# Refining an antibody against an ArsR-family regulator

The surface this antibody Fv covers belongs to an ArsR-family transcriptional regulator from Burkholderiaceae. It is a largely helical patch of small and aliphatic residues, bordered by serines and arginines.

Target sequence: MDYTPGISHLASLLADPGRAAMLWALMDGSARPAGELALIAGLSASSTSGHLARLSEGGLLVAETRGRNRYYRLAAPEIGVAIEALASASLASQPPRLRAVPVSRTAPPALRQARLL

Starting antibody: VH: QVQLVQSGAEVKKPGSSVKVSCRASGGSINDLAISWVRQAPGQGLEWMGGIVPRYDVTHYAQKFQGRVTITADASTSTAYMELSSLRSEDTAVYYCARLVDRYDPDSDGYTLVFDYWGQGTLVTVSS VL: AIRMTQSPSSVSASVGDRVTITCRASQSIGDELAWYQQKPGKAPKLLIYSASDLESGVPSRFSGSGSGTDFTLTISSLQPEDFATYYCQQSYDIQLTFGPGTKVDIK

Modelled complex:
């Protein structure tokens, strides 16, 4: 079975640091409000809305409205598994100089969050 | 209903530091985004920075970068703001406030707002 | 950081008057603007979000309008309890900023 088109689609959705940070925050399977995801990604609300729309249209997120908030979660557990695998591969592929800064200064928030899952 | 209760007023000397606490009750601090906003006497509101404790994500206003440290302790449900190298112009009321989003389905957009505020903490810096 | 300005800096008005306060952003912020009311000795209270949406529990005499760089808060019929200072706040940028405030005094 050729999975190249599906892998390319997933990779294109993950290719943005803001989208990656938001997906990483959702790795515990929780539904989180869009404003919290914007804060995590360090992005404006309009930029975040655009990213969340792309991720939802791409099948990576589902949205639900609760009162005056819109919440997002991963669409399936397989997406979380894929993101965790990419995070592991990313660490393994980094040049040693980029990884060699000791201790907590080299642990971005997304990597710390992944440990909680 | 979440409530934010701050530590009491403080009098500090120039060059010292102050650490103000903000305890969340009616919910865990790990479910909140908390900002610190100050107001000098007779002046406007000034955002200093904030924290999303669940993810240990902090943002600082450029003006305060290097002097302010914002932390949270989930075990006590408390956020902290520490301001160092105090000057007389740091005399102000310091508020903690919950930062939340408001979604507008007509524009499909979000606004980040402060929907609940602590009572404020007066910090006076005088020699 | 996005600079916010407000006009007028203060206004004196009578009960029943229509009061209009303007807020201007140094760049387009879409509709990502909130309005707050602050009474002396109290913390601010959220009135309006997304430029024009009324927060729950806020009287309908308050309204907001505008988009882009120019925004307006209107009190259609000023009440004695509306004596306060009013602040706009943008959230378009993570560097949140407030306007300098407009003081409304009741004659």
């Amino acid at each position: 079975m050729d999975y190249t088109p599906g892998i390319s689609h997933l990779a294109s959705l993950l290719a943005d640091p803001g989208r990656a940070a938001m997906l990483w925050a959702l790795m515990d399977g929780s539904a989180r409000p869009a404003g919290e995801l914007a804060l995590i990604a360090g992005l404006s609300a309009s930029s975040t809305s655009g990213h969340l729309a792309r991720l939802s249209e791409g099948g990576l997120l589902v949205a639900e409205t609760r009162g005056r908030n819109r919440y997002y979660r991963l669409a399936a557990p397989e997406i979380g598994v894929a993101i965790e695998a990419l995070a592991s591969a990313s660490l393994a592929s980094q040049p040693p100089r980029l990884r060699a800064v000791p201790v907590s200064r080299t642990a971005p928030p997304a990597l710390r969050q992944a440990r909680l899952l | 209903q979440v409530q934010l209760v701050q530590s009491g007023a403080e009098v500090k000397k120039p060059g010292s530091s102050v650490k103000v606490s903000c305890r969340a009750s009616g919910g865990s601090i790990n479910d909140l985004a908390i900002s610190w906003v100050r107001q000098a006497p007779g002046q406007g509101l000034e955002w200093m920075g904030g924290i999303v404790p669940r993810y240990d994500v902090t943002h600082y206003a450029q003006k305060f970068q290097g002097r302010v440290t914002i932390t949270a302790d989930a075990s006590t449900s408390t956020a902290y703001m520490e301001l160092s190298s105090l000057r007389s112009e740091d005399t102000a009321v310091y508020y903690c406030a919950r930062l939340v989003d408001r979604y507008d389905p007509d524009s499909d957009g979000y606004t980040l707002v402060f929907d609940y505020w602590g009572q404020g903490t007066l910090v006076t810096v005088s020699s | 950081a996005i600079r916010m300005t407000q006009s007028p800096s203060s206004v004196s008005a009578s009960v029943g008057d229509r009061v209009t306060i303007t807020c201007r952003a140094s760049q387009s912020i879409g509709d990502e603007l909130a309005w707050y009311q602050q009474k002396p000795g109290k913390a601010p209270k959220l009135l309006i979000y997304s430029a024009s949406d009324l927060e729950s529990g806020v009287p309908s005499r308050f309204s907001g309008s505008g988009s882009g760089t120019d925004f307006t808060l209107t009190i259609s019929s000023l009440q004695p309890e509306d004596f306060a200072t009013y602040y706009c706040q943008q959230s378009y940028d993570i560097q949140l900023t407030f306007g300098p405030g407009t003081k409304v005094d009741i004659k």

Numbering runs sequentially along each chain, without an antibody numbering scheme. All structures, and all gains or losses in binding, are computed rather than measured. Each step modifies the best design so far, called the reference.

## 1. Heavy Arg54 to Lys and heavy Asp101 to Glu

These substitutions are predicted to weaken binding greatly. In the reference, heavy Arg54 lies near target Arg32, while heavy Asp101, in CDR-H3, rests against target Gly35 and hydrogen-bonds to Asn69. Both charges are conserved, so side-chain geometry may matter, but the variant cannot be placed reliably enough to tell.

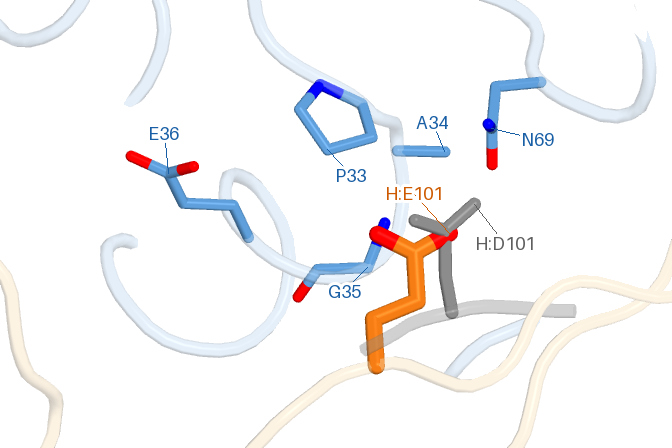
Heavy Asp101 to Glu near target Gly35 and Asn69, with the old side chain gray, the new one orange and target residues blue. The close-ups each come from a single predicted structure, whose polar contacts are dashed; some don't hold up in repeat predictions, and the text doesn't count them.

## 2. Heavy Tyr103 to Pro and light Glu32 to Ala

Predicted binding is essentially unchanged, and the reference stays. Proline keeps the tyrosine's contact with target Asn69 but loses its hydrogen bonds to Arg68 and Arg70. Alanine gives up the glutamate's contacts with target Ala45 and Ser46. The antibody shifts, and new contacts, including a hydrogen bond from heavy Tyr55 to target Arg32, may compensate.

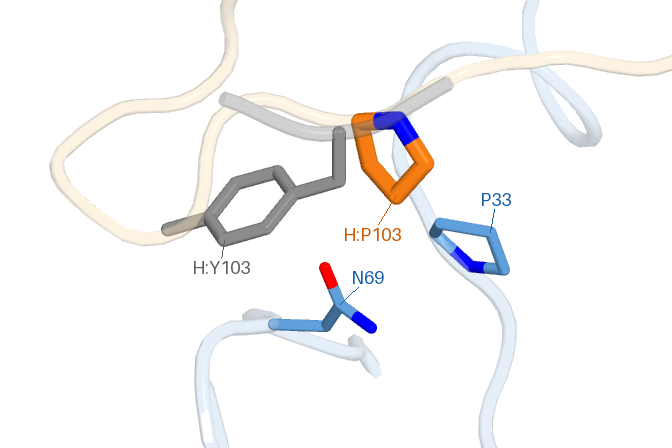
Heavy Tyr103 to Pro near target Pro33 and Asn69, with the old binder laid onto the new pose.

## 3. Heavy Leu112 to Phe and light Tyr92 to Asp

This pair is predicted to strengthen binding and is carried forward. Where leucine touched target Gly35 and Leu39, phenylalanine covers Gly35, Ala38 and Ala45, small residues that plausibly leave room for a ring. In CDR-L3, aspartate replaces the tyrosine's packing against target Ser46 with a hydrogen bond. Either substitution could supply the gain.

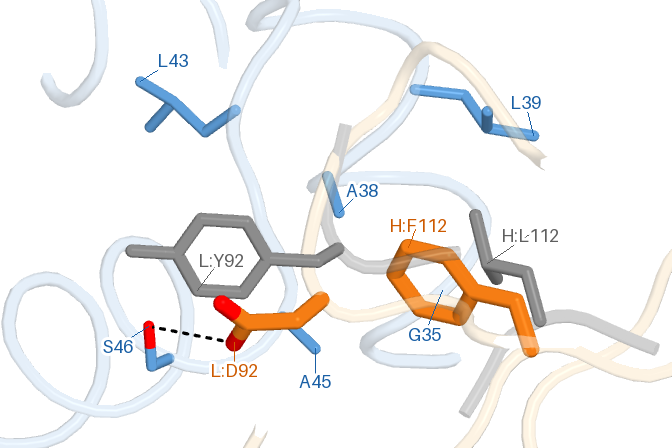
Heavy Leu112 to Phe and light Tyr92 to Asp beside target Gly35, Ala38, Ala45 and Ser46.

## 4. Heavy Val52 to Ala and heavy Tyr103 to Gly

Binding is predicted to weaken sharply. Heavy Val52, in CDR-H2, ordinarily touches target Glu36 and Leu39, and heavy Tyr103 lies along target residues 68 to 70. No dependable structure emerges, but smaller side chains probably sacrifice packing, and glycine may loosen CDR-H3 in a way proline does not.

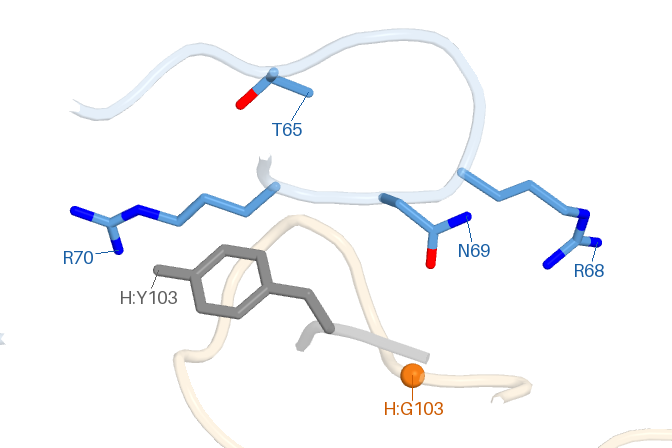
Heavy Tyr103 to Gly beside target Arg68, Asn69 and Arg70.

## 5. Heavy Phe112 to Leu and light Ile94 to Ser

Together these are predicted to weaken binding. They remove the ring over target Ala38 and Ala45 and the isoleucine against target Leu39 and Gly42. Lost nonpolar contact is a reasonable explanation, although the variant's placement is uncertain.

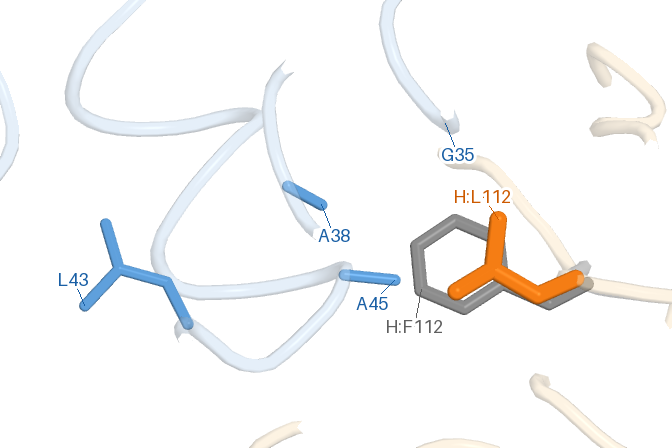
Heavy Phe112 to Leu near target Gly35, Ala38 and Ala45.

## 6. Heavy Arg102 to Asp and light Asp92 to Gln

The prediction is much weaker binding. Heavy Arg102 lies against target Arg68 despite their like charges, and light Asp92 hydrogen-bonds to target Ser46. Reversing the arginine's charge might relieve repulsion, but disturbing these contacts may cost more. Without a trustworthy model of the complex, the cause remains open.

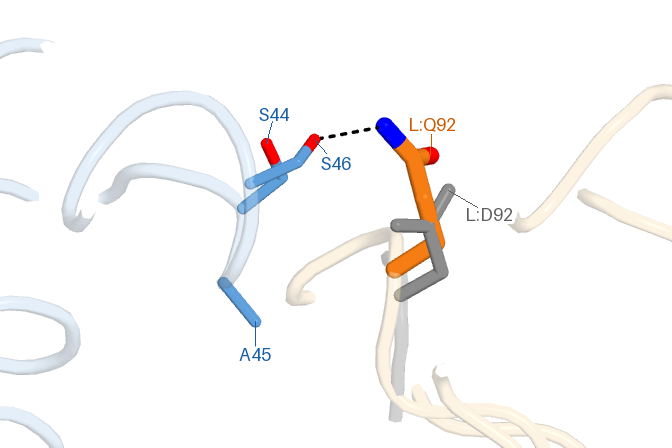
Light Asp92 to Gln beside target Ser44, Ala45 and Ser46.

## 7. Heavy Val57 to Glu and heavy Asp101 to Leu

The variant is predicted to strengthen binding and becomes the reference. Heavy position 57 touches target Ile40 with either side chain. Leucine gives up the aspartate's hydrogen bonds but extends its packing from target Ala34 and Gly35 to Ala45 and Thr48, suggesting that this patch suits a nonpolar group. Elsewhere, heavy Asp31 gains a salt bridge to target Arg32, which may also contribute.

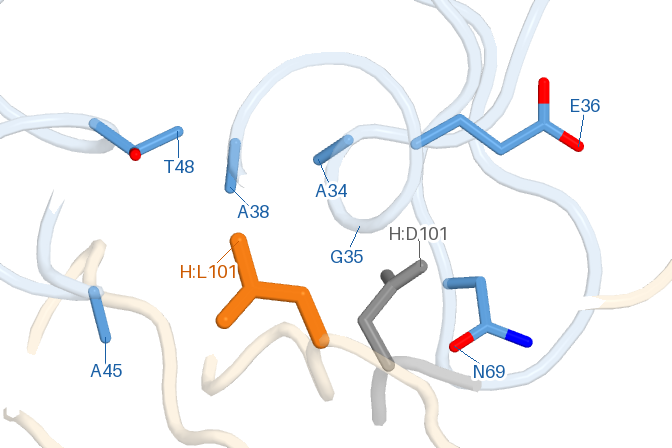
Heavy Asp101 to Leu among target Ala34, Gly35, Ala45 and Thr48.

## 8. Heavy Tyr110 to Pro and heavy Phe112 to Asn

These substitutions are predicted to weaken binding severely. The tyrosine contacts target Ala34, Ser49, Arg70 and Tyr72, while the phenylalanine now covers target Ala38, Leu39, Ser44 and Ala45. Removing both rings probably strips much of the packing from CDR-H3, though the resulting arrangement is unresolved.

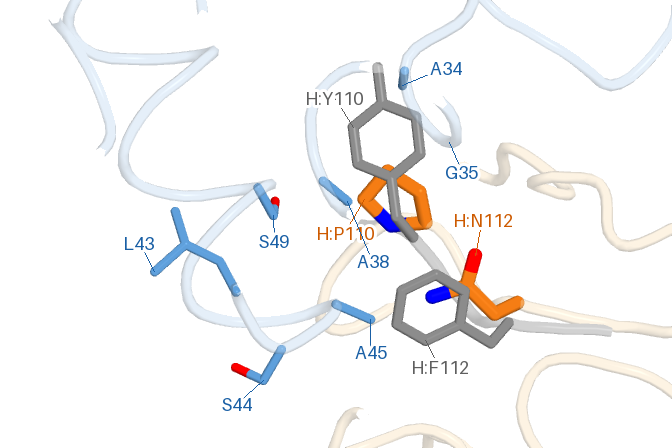
Heavy Tyr110 to Pro and Phe112 to Asn near target Ala34, Ala38 and Ser49, with the variant laid onto the earlier pose.

## 9. Heavy Tyr55 to Thr and heavy Tyr110 to Lys

A large weakening of binding is predicted. Threonine still touches target Ile40 but loses the tyrosine's packing and hydrogen bond at target Ala25. Lysine retains only the packing against target Ser49 and brings positive charge near Arg70, whose salt bridge with heavy Asp108 disappears. Both sites plausibly suffer.

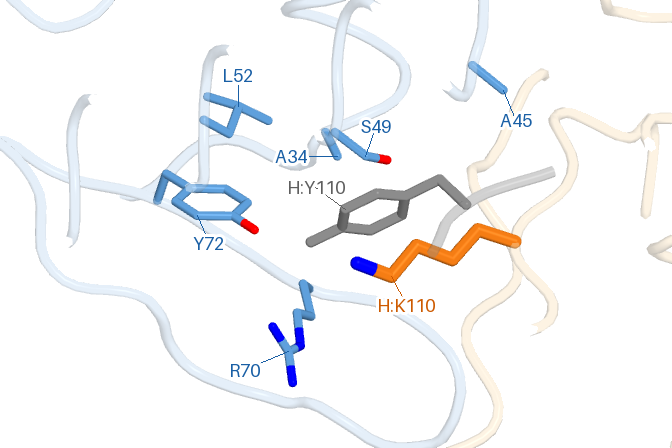
Heavy Tyr110 to Lys near target Ser49, Arg70 and Tyr72.

## 10. Heavy Arg54 to Lys and heavy Tyr110 to Asp

This pair is predicted to weaken binding. Lysine stays against target Arg32 and adds a salt bridge to Asp28, while aspartate hydrogen-bonds to target Ser49. However, the ring's packing is gone, and target Arg70 loses its polar links to heavy Tyr103 and Asp108. The new contacts apparently fail to cover those losses.

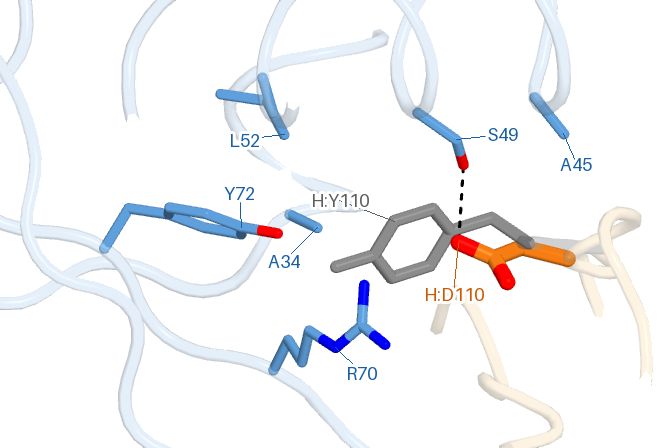
Heavy Tyr110 to Asp near target Ala34, Ser49 and Arg70.

## 11. Heavy Asp31 to Ala and light Asp92 to Asn

Weaker binding is predicted here. Alanine, in CDR-H1, removes the salt bridge to target Arg32. Light Asp92 makes several hydrogen bonds to target Ala45 and Ser46, which asparagine trades for a backbone bond to target Ser44. A carboxylate may better suit the start of this helix, where backbone NH groups are exposed.

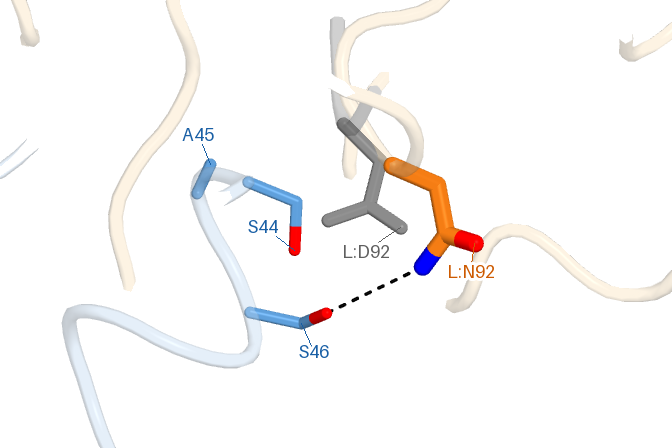
Light Asp92 to Asn beside target Ser44, Ala45 and Ser46.

## 12. Heavy Glu57 to Val and heavy Tyr110 to Phe

These changes are predicted to strengthen binding, and both enter the reference. The restored valine touches target Ile40, as glutamate did, and may suit that nonpolar neighbor better. Phenylalanine keeps the ring's packing but loses the hydrogen bond to target Tyr72. The salt bridge from heavy Asp108 to target Arg70 also goes, so the contacts alone do not explain the gain.

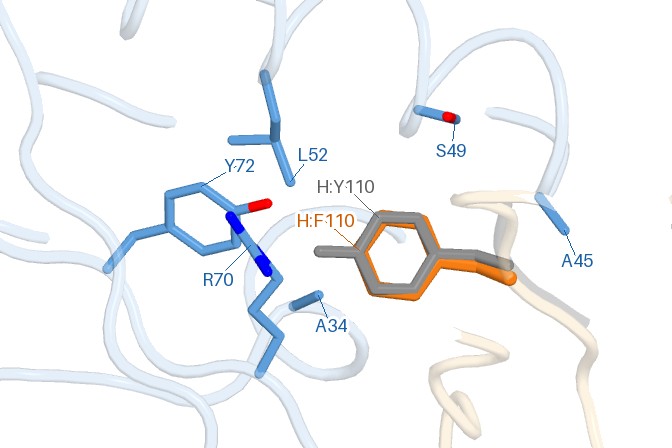
Heavy Tyr110 to Phe among target Ala34, Ser49, Arg70 and Tyr72.

## 13. Light Glu55 to Leu and light Asp92 to Ser

The substitutions are predicted to weaken binding. Leucine, in CDR-L2, cannot keep the glutamate's salt bridge to target Arg68. Serine only grazes target Ser44, without the aspartate's hydrogen bonds to Ala45 and Ser46. Losing either carboxylate could be responsible.

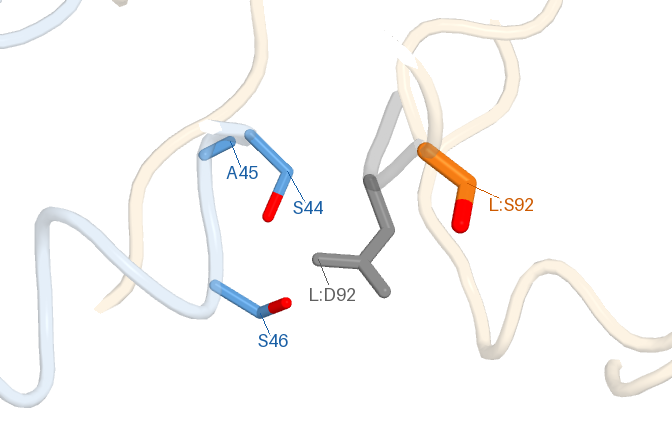
Light Asp92 to Ser beside target Ser44, Ala45 and Ser46.

## 14. Heavy Tyr103 to Ile and heavy Asp108 to Gln

Binding is predicted to stay about level, so the reference is retained. Isoleucine preserves the backbone hydrogen bond with target Arg68 and the packing against Arg70. The tyrosine's hydrogen bond to target Arg70 is lost, but glutamine, replacing an aspartate that only brushed target Ser49, supplies another and may compensate.

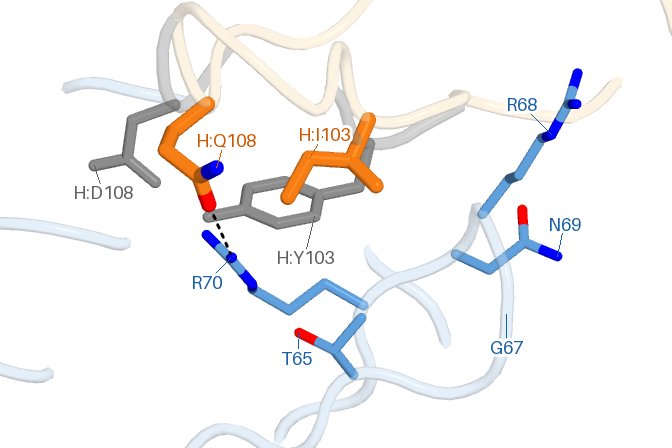
Heavy Tyr103 to Ile and Asp108 to Gln near target Arg68, Asn69 and Arg70.

## What this target wants from a binder

The best design comes from step 12 and is predicted to bind far more strongly than the start. It carries heavy Asp101 to Leu, Tyr110 to Phe and Leu112 to Phe, together with light Tyr92 to Asp.

Final antibody: VH: QVQLVQSGAEVKKPGSSVKVSCRASGGSINDLAISWVRQAPGQGLEWMGGIVPRYDVTHYAQKFQGRVTITADASTSTAYMELSSLRSEDTAVYYCARLVLRYDPDSDGFTFVFDYWGQGTLVTVSS VL: AIRMTQSPSSVSASVGDRVTITCRASQSIGDELAWYQQKPGKAPKLLIYSASDLESGVPSRFSGSGSGTDFTLTISSLQPEDFATYYCQQSDDIQLTFGPGTKVDIK

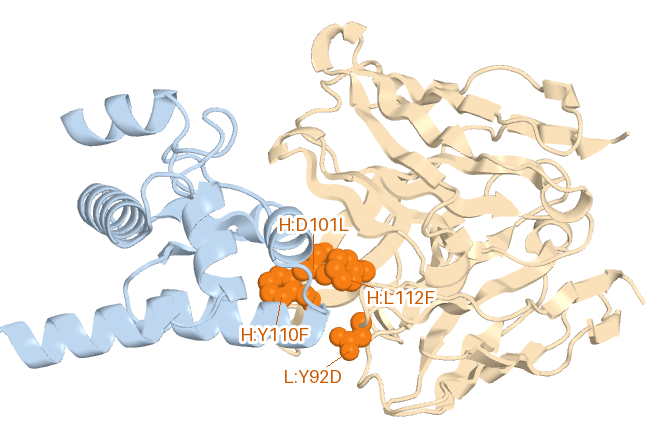
The final complex, with the target pale blue, the binder pale orange and side chains that differ from the start as orange spheres.

Because substitutions come in pairs, preferences at single positions are inferences. The predictions favor a nonpolar CDR-H3 center over the target's small helical residues, with leucine at heavy 101 and aromatic rings at heavy 110 and 112. They also favor keeping heavy Val52, heavy Tyr55 and light Ile94 around target Leu39 and Ile40.

At the rim they favor carboxylates: light Asp92 at target Ala45 and Ser46, heavy Asp31 at target Arg32, and light Glu55 at target Arg68. Heavy 103 appears to tolerate proline or isoleucine when other contacts compensate. The predictions disfavor shrinking the packing residues, neutralizing those carboxylates, and trading the central rings for charged or small side chains.